An antibody Fv against a Bacillaceae sigma-70 family RNA polymerase sigma factor

How does an antibody grip helices where aromatic rings lie among amides and charges? It must cover greasy surfaces while finding partners for any polar groups it takes out of water. Our site, on a Bacillaceae sigma-70 family sigma factor, poses this problem. All structures and binding effects here are inferred by computation, not observed.

The target: MTNVRETILEWFYLYSNDVYNFLVYYTCTTDVEDLVQEVFIKAGRGLHSYKNQSSPKTWLFTIARNTAIDKARKKETKISKNSTTFDERFWEQQT

The starting Fv: VH: QVQLVQSGAEVKKPGASVKVSCKASGYLFEFYAIHWVRQAPGQRPEWMGWIQLALGKTKYSQKFQDRVNLTRDTSASTVFMELINLRFEDTAIYYCIRDPGFTPWGQGTLVTVSS VL: EIVLTQSPLSLPVTLGQPASISCRSSQDLVHSFGGSYLNWFQQRPGQSPRRLIYKASIRDSGVPDRFSGSGSGTDFTLRISRVEAEDIGVYYCMQDLNLIPTFGQGTRLEIK

This is the structural model for those sequences.
């Protein structure tokens, strides 16, 4: 327990911005803070299965991708036609 | 070892186009985007756009959106930046950069526009 | 657009002495869950930029410990505790909040 919590807190410190950026690229929206939290929760739950075959960052990205896919499937079940819409306020400020 | 290797330097006339390649190795291509920036002599880097590699989504700087096109060839782990209707002020070193992390940068491709 | 303003733009330093470079952002660079989206890059003459610091204060792998970053929100500092000859070059701050990066003007570090 304590070792898992310490590991996940360290990984959050080192990698949370990278996980956030990946999720924005992958989902096409900046509304991903809950997904970031979910990724690290899942990493903690699955840490016992992590065998160091990949870097911690790569493993976190794999969890993040799978988490995003699962959310997209739930959105697809709700028959959403705007699944690819970006947050235009974010992009409007940059153009 | 993560590397971005760009195509070689180019000399072009005004009005021509250039296509710069950036080949990625040493990482899982699907998890990343590639940014393109350019750096004119003595100037700060200037962002041109990004391409997300898994889904092919792109975003372009407003300054460049009418002249730049980013594409990818996932089977070759390569991205391409094409800039059309070249002007003298397009003379710069063009870099591809991996994100998340904004590292590594490619070695840069000098594009010189001269008559 | 998030504007980054560096100071100084030119920094002559005696070898072995400390150096500090400031970067001020027009907007807060922090998300609710964590650290600042502020990065520091070193560009040696004739080379592509190299990341030194990310998340405002985390040294990248292989970066000497004489480099440190500090600050949060809108005000950030890169510090070199003892300048060495290989530190000559231009230093940029860069923000990557919301995936559209912008760069500071650069600080040219030279040995006087």
């Amino acid at each position: 327990m304590t070792n898992v919590r310490e590991t996940i807190l360290e990984w959050f410190y080192l990698y949370s911005n990278d996980v956030y950026n990946f999720l924005v690229y992958y989902t096409c929206t900046t509304d991903v803070e809950d997904l970031v939290q979910e990724v690290f929760i899942k990493a903690g739950r699955g840490l016992h299965s992590y065998k160091n075959q990949s870097s911690p960052k790569t493993w976190l990205f794999t969890i993040a991708r799978n988490t995003a896919i699962d959310k997209a499937r739930k959105k697809e079940t709700k028959i959403s036609k705007n699944s690819t819409t970006f947050d235009e306020r974010f992009w409007e400020q940059q153009t | 070892q993560v590397q971005l290797v760009q195509s070689g330097a180019e000399v072009k006339k005004p009005g021509a186009s250039v296509k710069v390649s950036c080949k990625a190795s040493g990482y899982l291509f699907e998890f990343y985007a590639i940014h393109w920036v350019r750096q004119a002599p003595g100037q700060r880097p200037e962002w041109m756009g990004w391409i997300q590699l898994a889904l092919g989504k792109t975003k372009y700087s407003q300054k460049f959106q009418d002249r730049v096109n980013l594409t990818r060839d996932t089977s070759a782990s390569t991205v391409f930046m094409e800039l059309i209707n070249l002007r003298f002020e397009d003379t710069a070193i063009y870099y591809c950069i991996r994100d998340p992390g904004f590292t590594p940068w490619g070695q840069g491709t000098l594009v010189t526009v001269s008559s | 657009e998030i504007v980054l303003t560096q100071s100084p733009l030119s920094l002559p330093v005696t070898l072995g002495q400390p150096a500090s470079i400031s970067c001020r952002s027009s907007q807060d660079l922090v998300h609710s869950f964590g650290g600042s989206y502020l990065n520091w890059f070193q560009q040696r003459p004739g080379q592509s930029p190299r990341r030194l610091i990310y998340k405002a204060s985390i040294r990248d792998s292989g970066v000497p410990d004489r480099f440190s970053g500090s600050g949060s929100g809108t005000d950030f500092t890169l510090r070199i505790s003892r300048v060495e000859a290989e530190d000559i070059g231009v230093y940029y701050c860069m923000q990557d909040l919301n995936l559209i990066p912008t760069f500071g003007q650069g600080t040219r570090l030279e040995i006087k």

H: and L: mark the binder's heavy and light chains, and unprefixed residues belong to the target. Numbering is sequential along each chain. Each round starts from, and is compared with, the best design so far.

In which direction does L:F33->K push predicted binding? Downward. This CDR-L1 ring lies against F12, S16, Y20 and E33 of the target, whereas the lysine variant cannot be placed reliably. A possible charge pair with E33 apparently cannot replace aromatic packing.

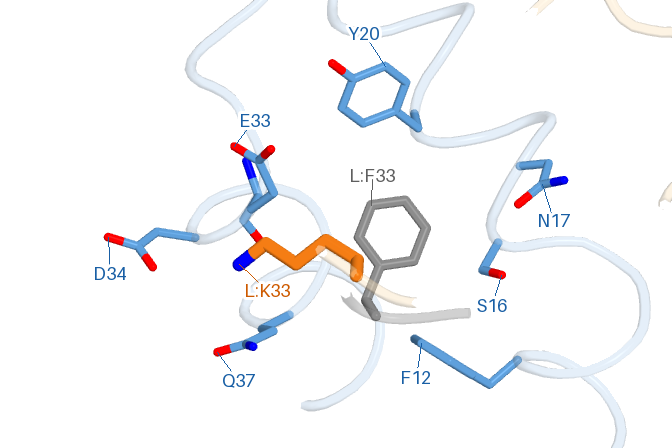
L:F33->K overlaid on the earlier pose near F12, Y20 and E33, with the old side chain gray, the new one orange and target residues blue. Here and below, any dashes link polar atoms that lie close in one sampled model; the text counts only contacts that most of the models share.

Is there any binding benefit from H:Y32->W with L:G35->S? None; they are a large predicted liability. The CDR-H1 tyrosine rests on F61, and the CDR-L1 glycine grazes N17. Both grow, so crowding is plausible, but the resulting pose is too uncertain to tell.

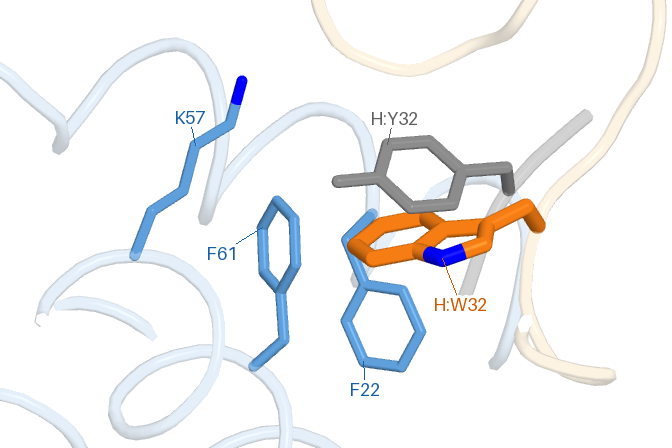
H:Y32->W overlaid on the earlier pose near F22, K57 and F61.

Is the interaction likely to be reinforced by H:F31->L with L:H31->S? No, likely badly undermined. The CDR-H1 phenylalanine nestles among F22, F61, T62 and R65, while the CDR-L1 histidine meets Y20. No dependable pose remains. Both substitutions remove flat rings, and either loss could matter.

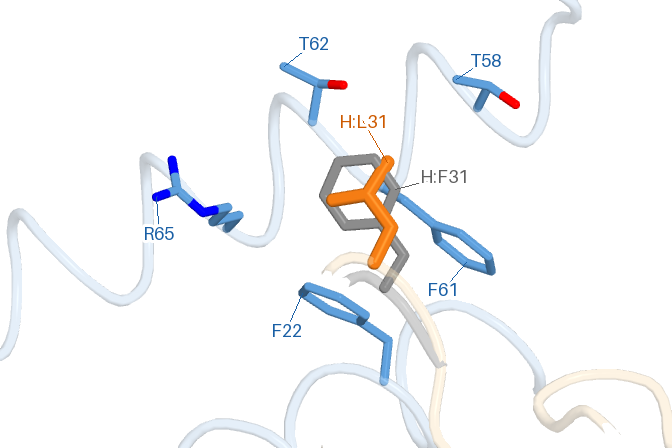
H:F31->L near F22, F61, T62 and R65.

Is it true that L:Y37->D with L:L99->I would leave binding unaffected? No, predicted binding drops sharply. The CDR-L1 tyrosine covers N17, and the CDR-L3 leucine touches N21, V24 and Y25. With the new pose unresolved, we can suspect either the added charge or isoleucine's branching near the backbone.

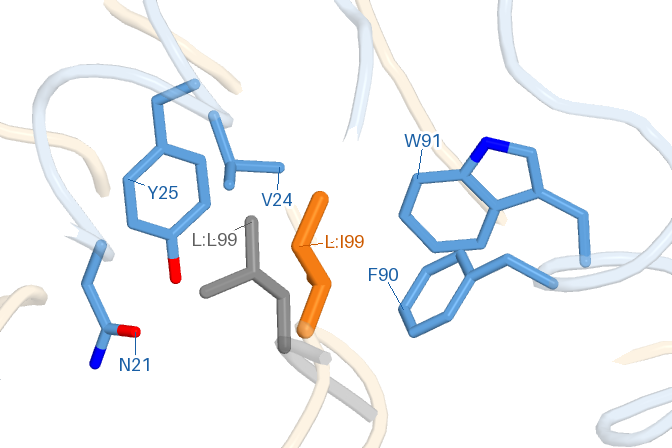
L:L99->I overlaid on the earlier pose near N21, V24 and Y25.

Which way do H:Y32->Q and L:G35->P move predicted binding? Far downward. Glutamine removes the ring that meets F61, and proline restricts the backbone beside N17. Either might disturb the fit, but the model offers no trustworthy arrangement.

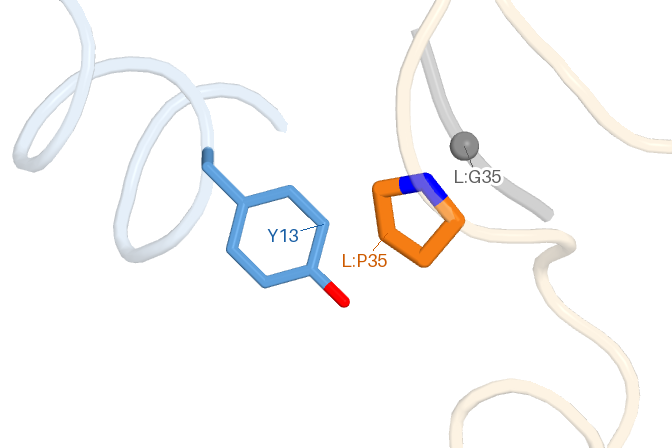
L:G35->P with the target's Y13.

Does L:L99->G bring any benefit? No predicted benefit, and no harm. Leucine's packing on N21, V24 and Y25 gives way to a backbone hydrogen bond with Y25. L:D96 gains a hydrogen bond to N21 and L:H31 reaches E33, while H:W50 leaves W91. These changes seem to cancel, and leucine stays.

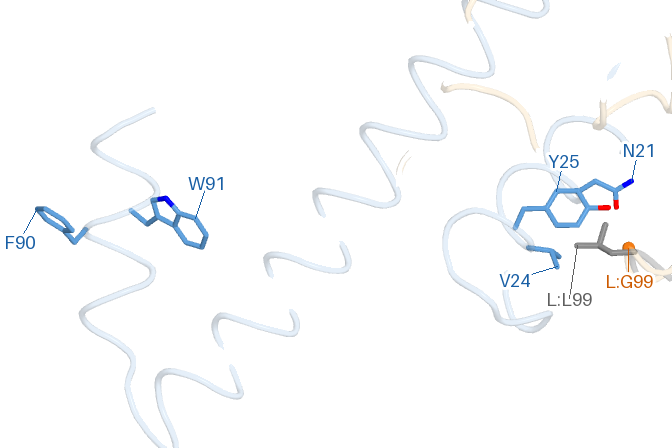
L:L99->G near N21, V24 and Y25.

Is L:L99->Y likely to reinforce the interaction? No, likely to undermine it. The leucine's contacts give way to an uncertain pose. Since glycine is tolerated here, the space by V24 and Y25 may simply be too tight for a ring.

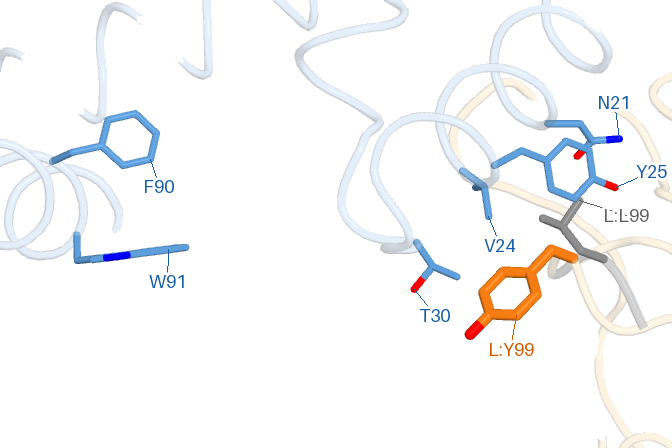
L:L99->Y near N21, V24 and Y25.

Would H:L55->T with L:G35->K leave binding untouched? No, it is predicted to fall. The CDR-H2 leucine only brushes Y26, as the glycine does N17, and the variant has no clear placement. Those light contacts do not explain the loss. Every replacement of L:G35 so far accompanies a decline, though never on its own.

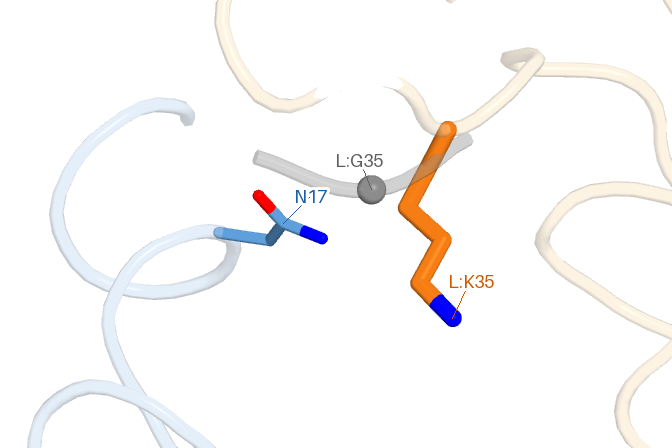
L:G35->K beside N17.

Where do H:F31->Y and L:H31->D send predicted binding? Steeply downward. One adds a hydroxyl among F22, F61, T62 and R65; the other replaces the ring against Y20 with a carboxylate. Both might carry a cost in shedding water, but without a credible pose we cannot divide the blame.

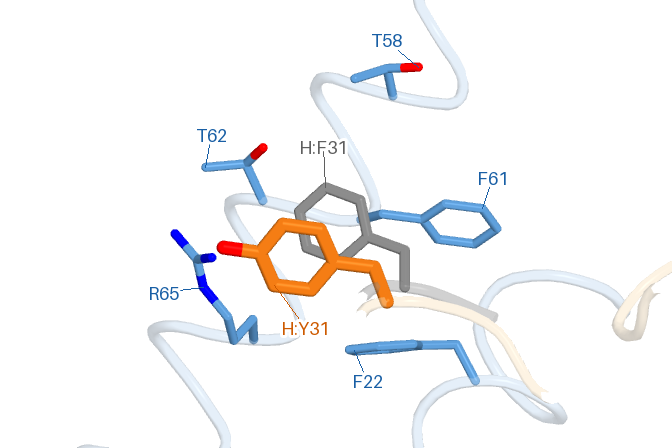
H:F31->Y overlaid on the earlier pose near F22, F61, T62 and R65.

Is anything gained from H:L55->Q with H:D99->M? Yes, a predicted benefit. Glutamine settles against Y26, which leucine only skimmed. In CDR-H3, methionine gives up aspartate's hydrogen bond to Y25 but packs against both Y25 and N21. L:F33 also exchanges S16 for V36, and H:W50 loses W91. An uncharged, flexible side chain may suit the Y25 ring better, though neither substitution is tested alone. Both are carried forward.

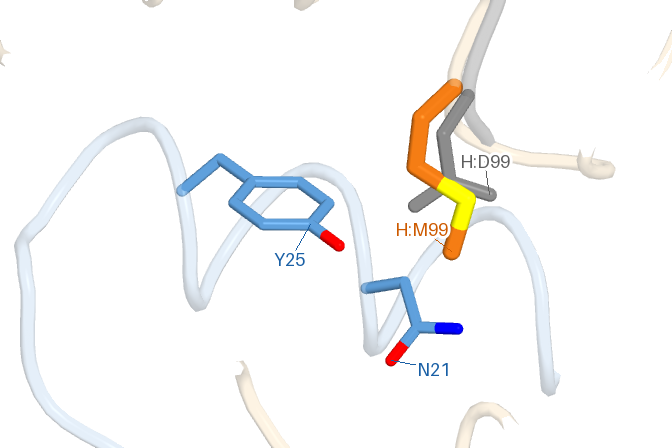
H:D99->M near N21 and Y25.

Should we expect H:Y32->F with L:Y37->I to reinforce the interaction? No, to undermine it severely. Phenylalanine fails to keep tyrosine's hold on F61. Isoleucine scarcely reaches N17, where tyrosine covers both N17 and Y20 in the best design so far. H:P100 also loses F22, and L:K55 its hydrogen bond to the F12 backbone, suggesting a wider loosening.

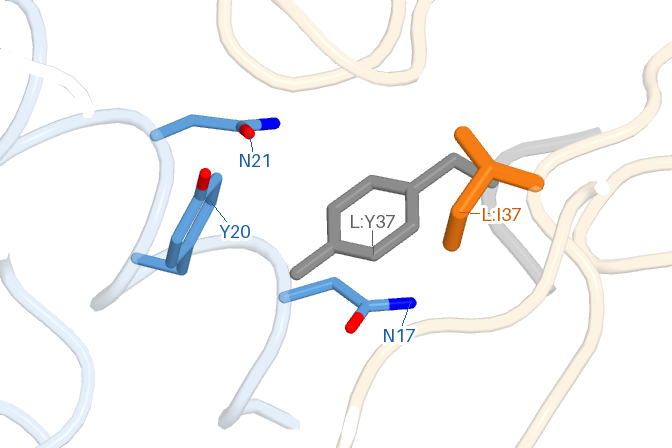
L:Y37->I near N17, Y20 and N21.

Is it true that H:L28->N would leave binding unaffected? No, predicted binding rises. This CDR-H1 leucine hardly touches T58, and asparagine makes no lasting contact, but nearby H:E30 now packs against its salt-bridge partner R65. The benefit may be indirect, through the loop's positioning. We keep the asparagine.

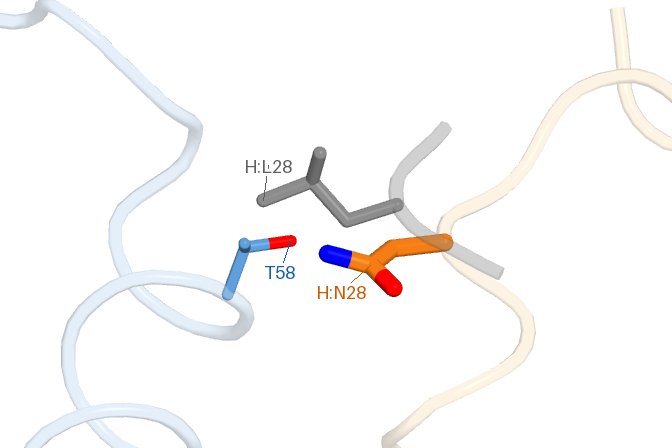
H:L28->N beside T58.

In which direction does H:F31->Y alone push predicted binding? Downward. Tyrosine retains the contacts with F22, F61, T62 and R65 and even adds a hydrogen bond to T62, but L:D96 loses its backbone bond to N21. Perhaps accommodating the hydroxyl shifts the Fv. An extra hydrogen bond need not be a net gain.

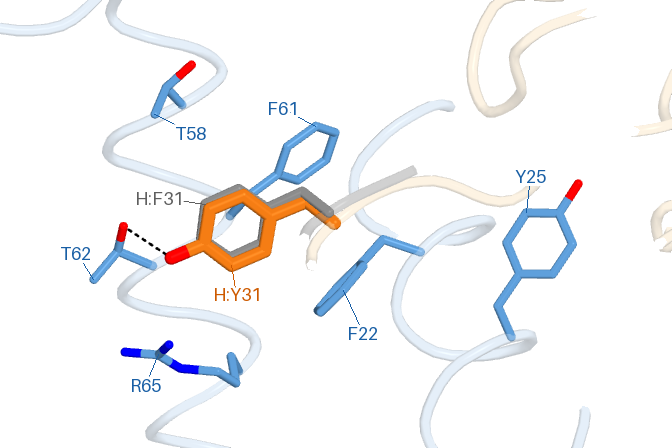
H:F31->Y near F22, F61, T62 and R65.

Any benefit from L:D96->Q with L:I100->S, both in CDR-L3? None; the predicted penalty is large. Aspartate's backbone hydrogen bond to N21 dwindles to a glancing touch from glutamine, while neither residue at L:100 holds the target steadily. L:S36 and L:K55 lose hydrogen bonds to N17 and F12, and L:Y37 leaves Y20. This loop may help position its neighbours.

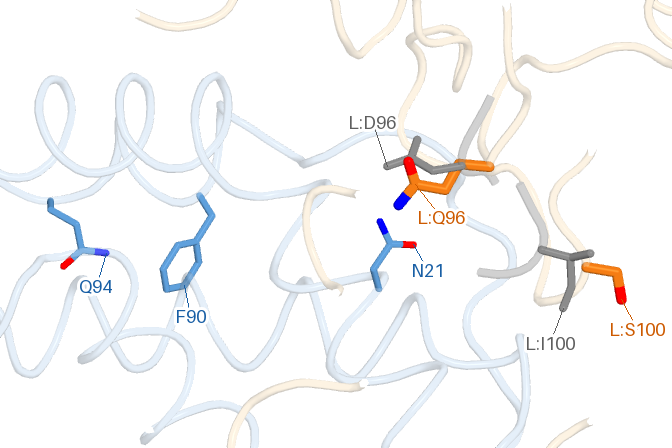
L:D96->Q and L:I100->S with N21, F90 and Q94.

Is the interaction likely to be strengthened by L:F33->D? No, likely greatly weakened. The ring now spans F12, S16, Y20, E33 and V36, and with aspartate no convincing pose emerges. Both charges fare poorly here, pointing to lost nonpolar packing; repulsion from E33 may add to aspartate's cost.

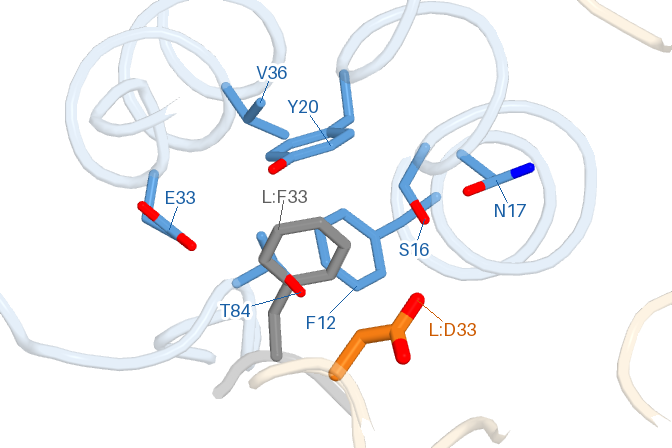
L:F33->D near F12, Y20, E33 and V36.

Would H:F102->D with L:L99->G leave binding unchanged? No, predicted binding rises greatly. In CDR-H3, a phenylalanine with no stable target contact becomes an aspartate just reaching K57, and H:R98 no longer sits near that like charge. Glycine trades leucine's packing for backbone hydrogen bonds to N21 and Y25. H:Q52 now bonds to the Y25 backbone and the H:G101 backbone to D18, although H:M99 leaves N21 and L:Y37 leaves Y20.

Better charge balance and a closer approach are plausible causes. Glycine alone was neutral in an earlier design, but aspartate is never tested alone, so the credit stays with the pair. Both are kept.

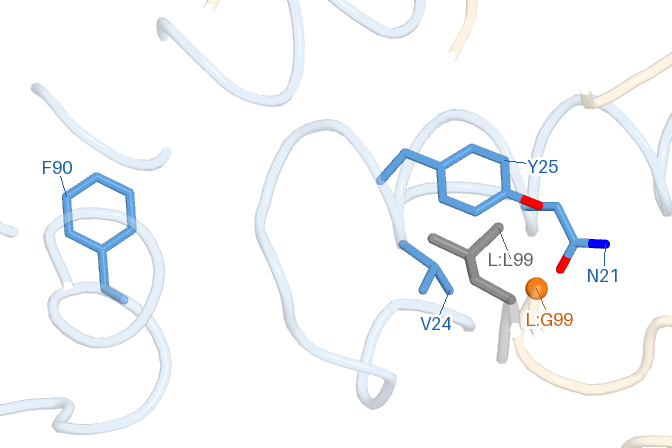
L:L99->G near N21, V24 and Y25.

The best design overall carries H:L28->N, H:L55->Q, H:D99->M, H:F102->D and L:L99->G. It has a confidently modelled interface and is predicted to bind far better than the start.

Its sequence: VH: QVQLVQSGAEVKKPGASVKVSCKASGYNFEFYAIHWVRQAPGQRPEWMGWIQLAQGKTKYSQKFQDRVNLTRDTSASTVFMELINLRFEDTAIYYCIRMPGDTPWGQGTLVTVSS VL: EIVLTQSPLSLPVTLGQPASISCRSSQDLVHSFGGSYLNWFQQRPGQSPRRLIYKASIRDSGVPDRFSGSGSGTDFTLRISRVEAEDIGVYYCMQDLNGIPTFGQGTRLEIK

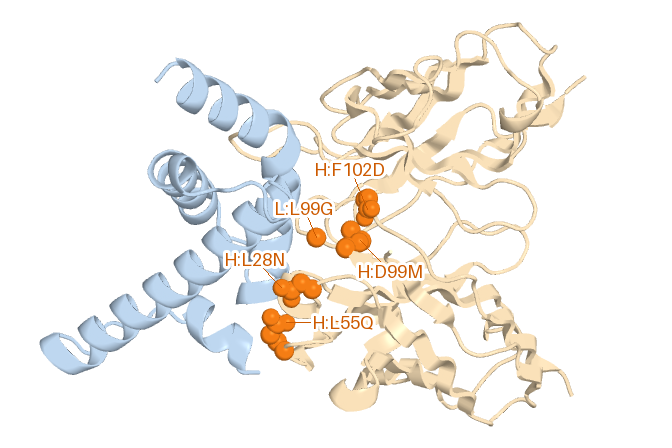
The final complex, with the target pale blue, the binder pale orange and side chains that differ from the start as orange spheres.

So what does this target want? The predictions favor phenylalanine at H:31 against F22, F61, T62 and R65, and at L:33 against F12 and V36. They support keeping H:Y32, L:H31, L:Y37, L:G35 and L:D96, though these were changed only in pairs.

Around Y25, they favor uncharged packing from H:M99 and H:P100, with hydrogen bonds from H:H35, H:Q52 and the backbone of a minimal residue at L:99. Toward the edges, the favored design places glutamine at H:55 against Y26, a small polar residue at H:28, and acids at H:30 and H:102 near the target's R65 and K57.

The predictions argue against charge at L:33, a hydroxyl at H:31 and a bulky ring at L:99.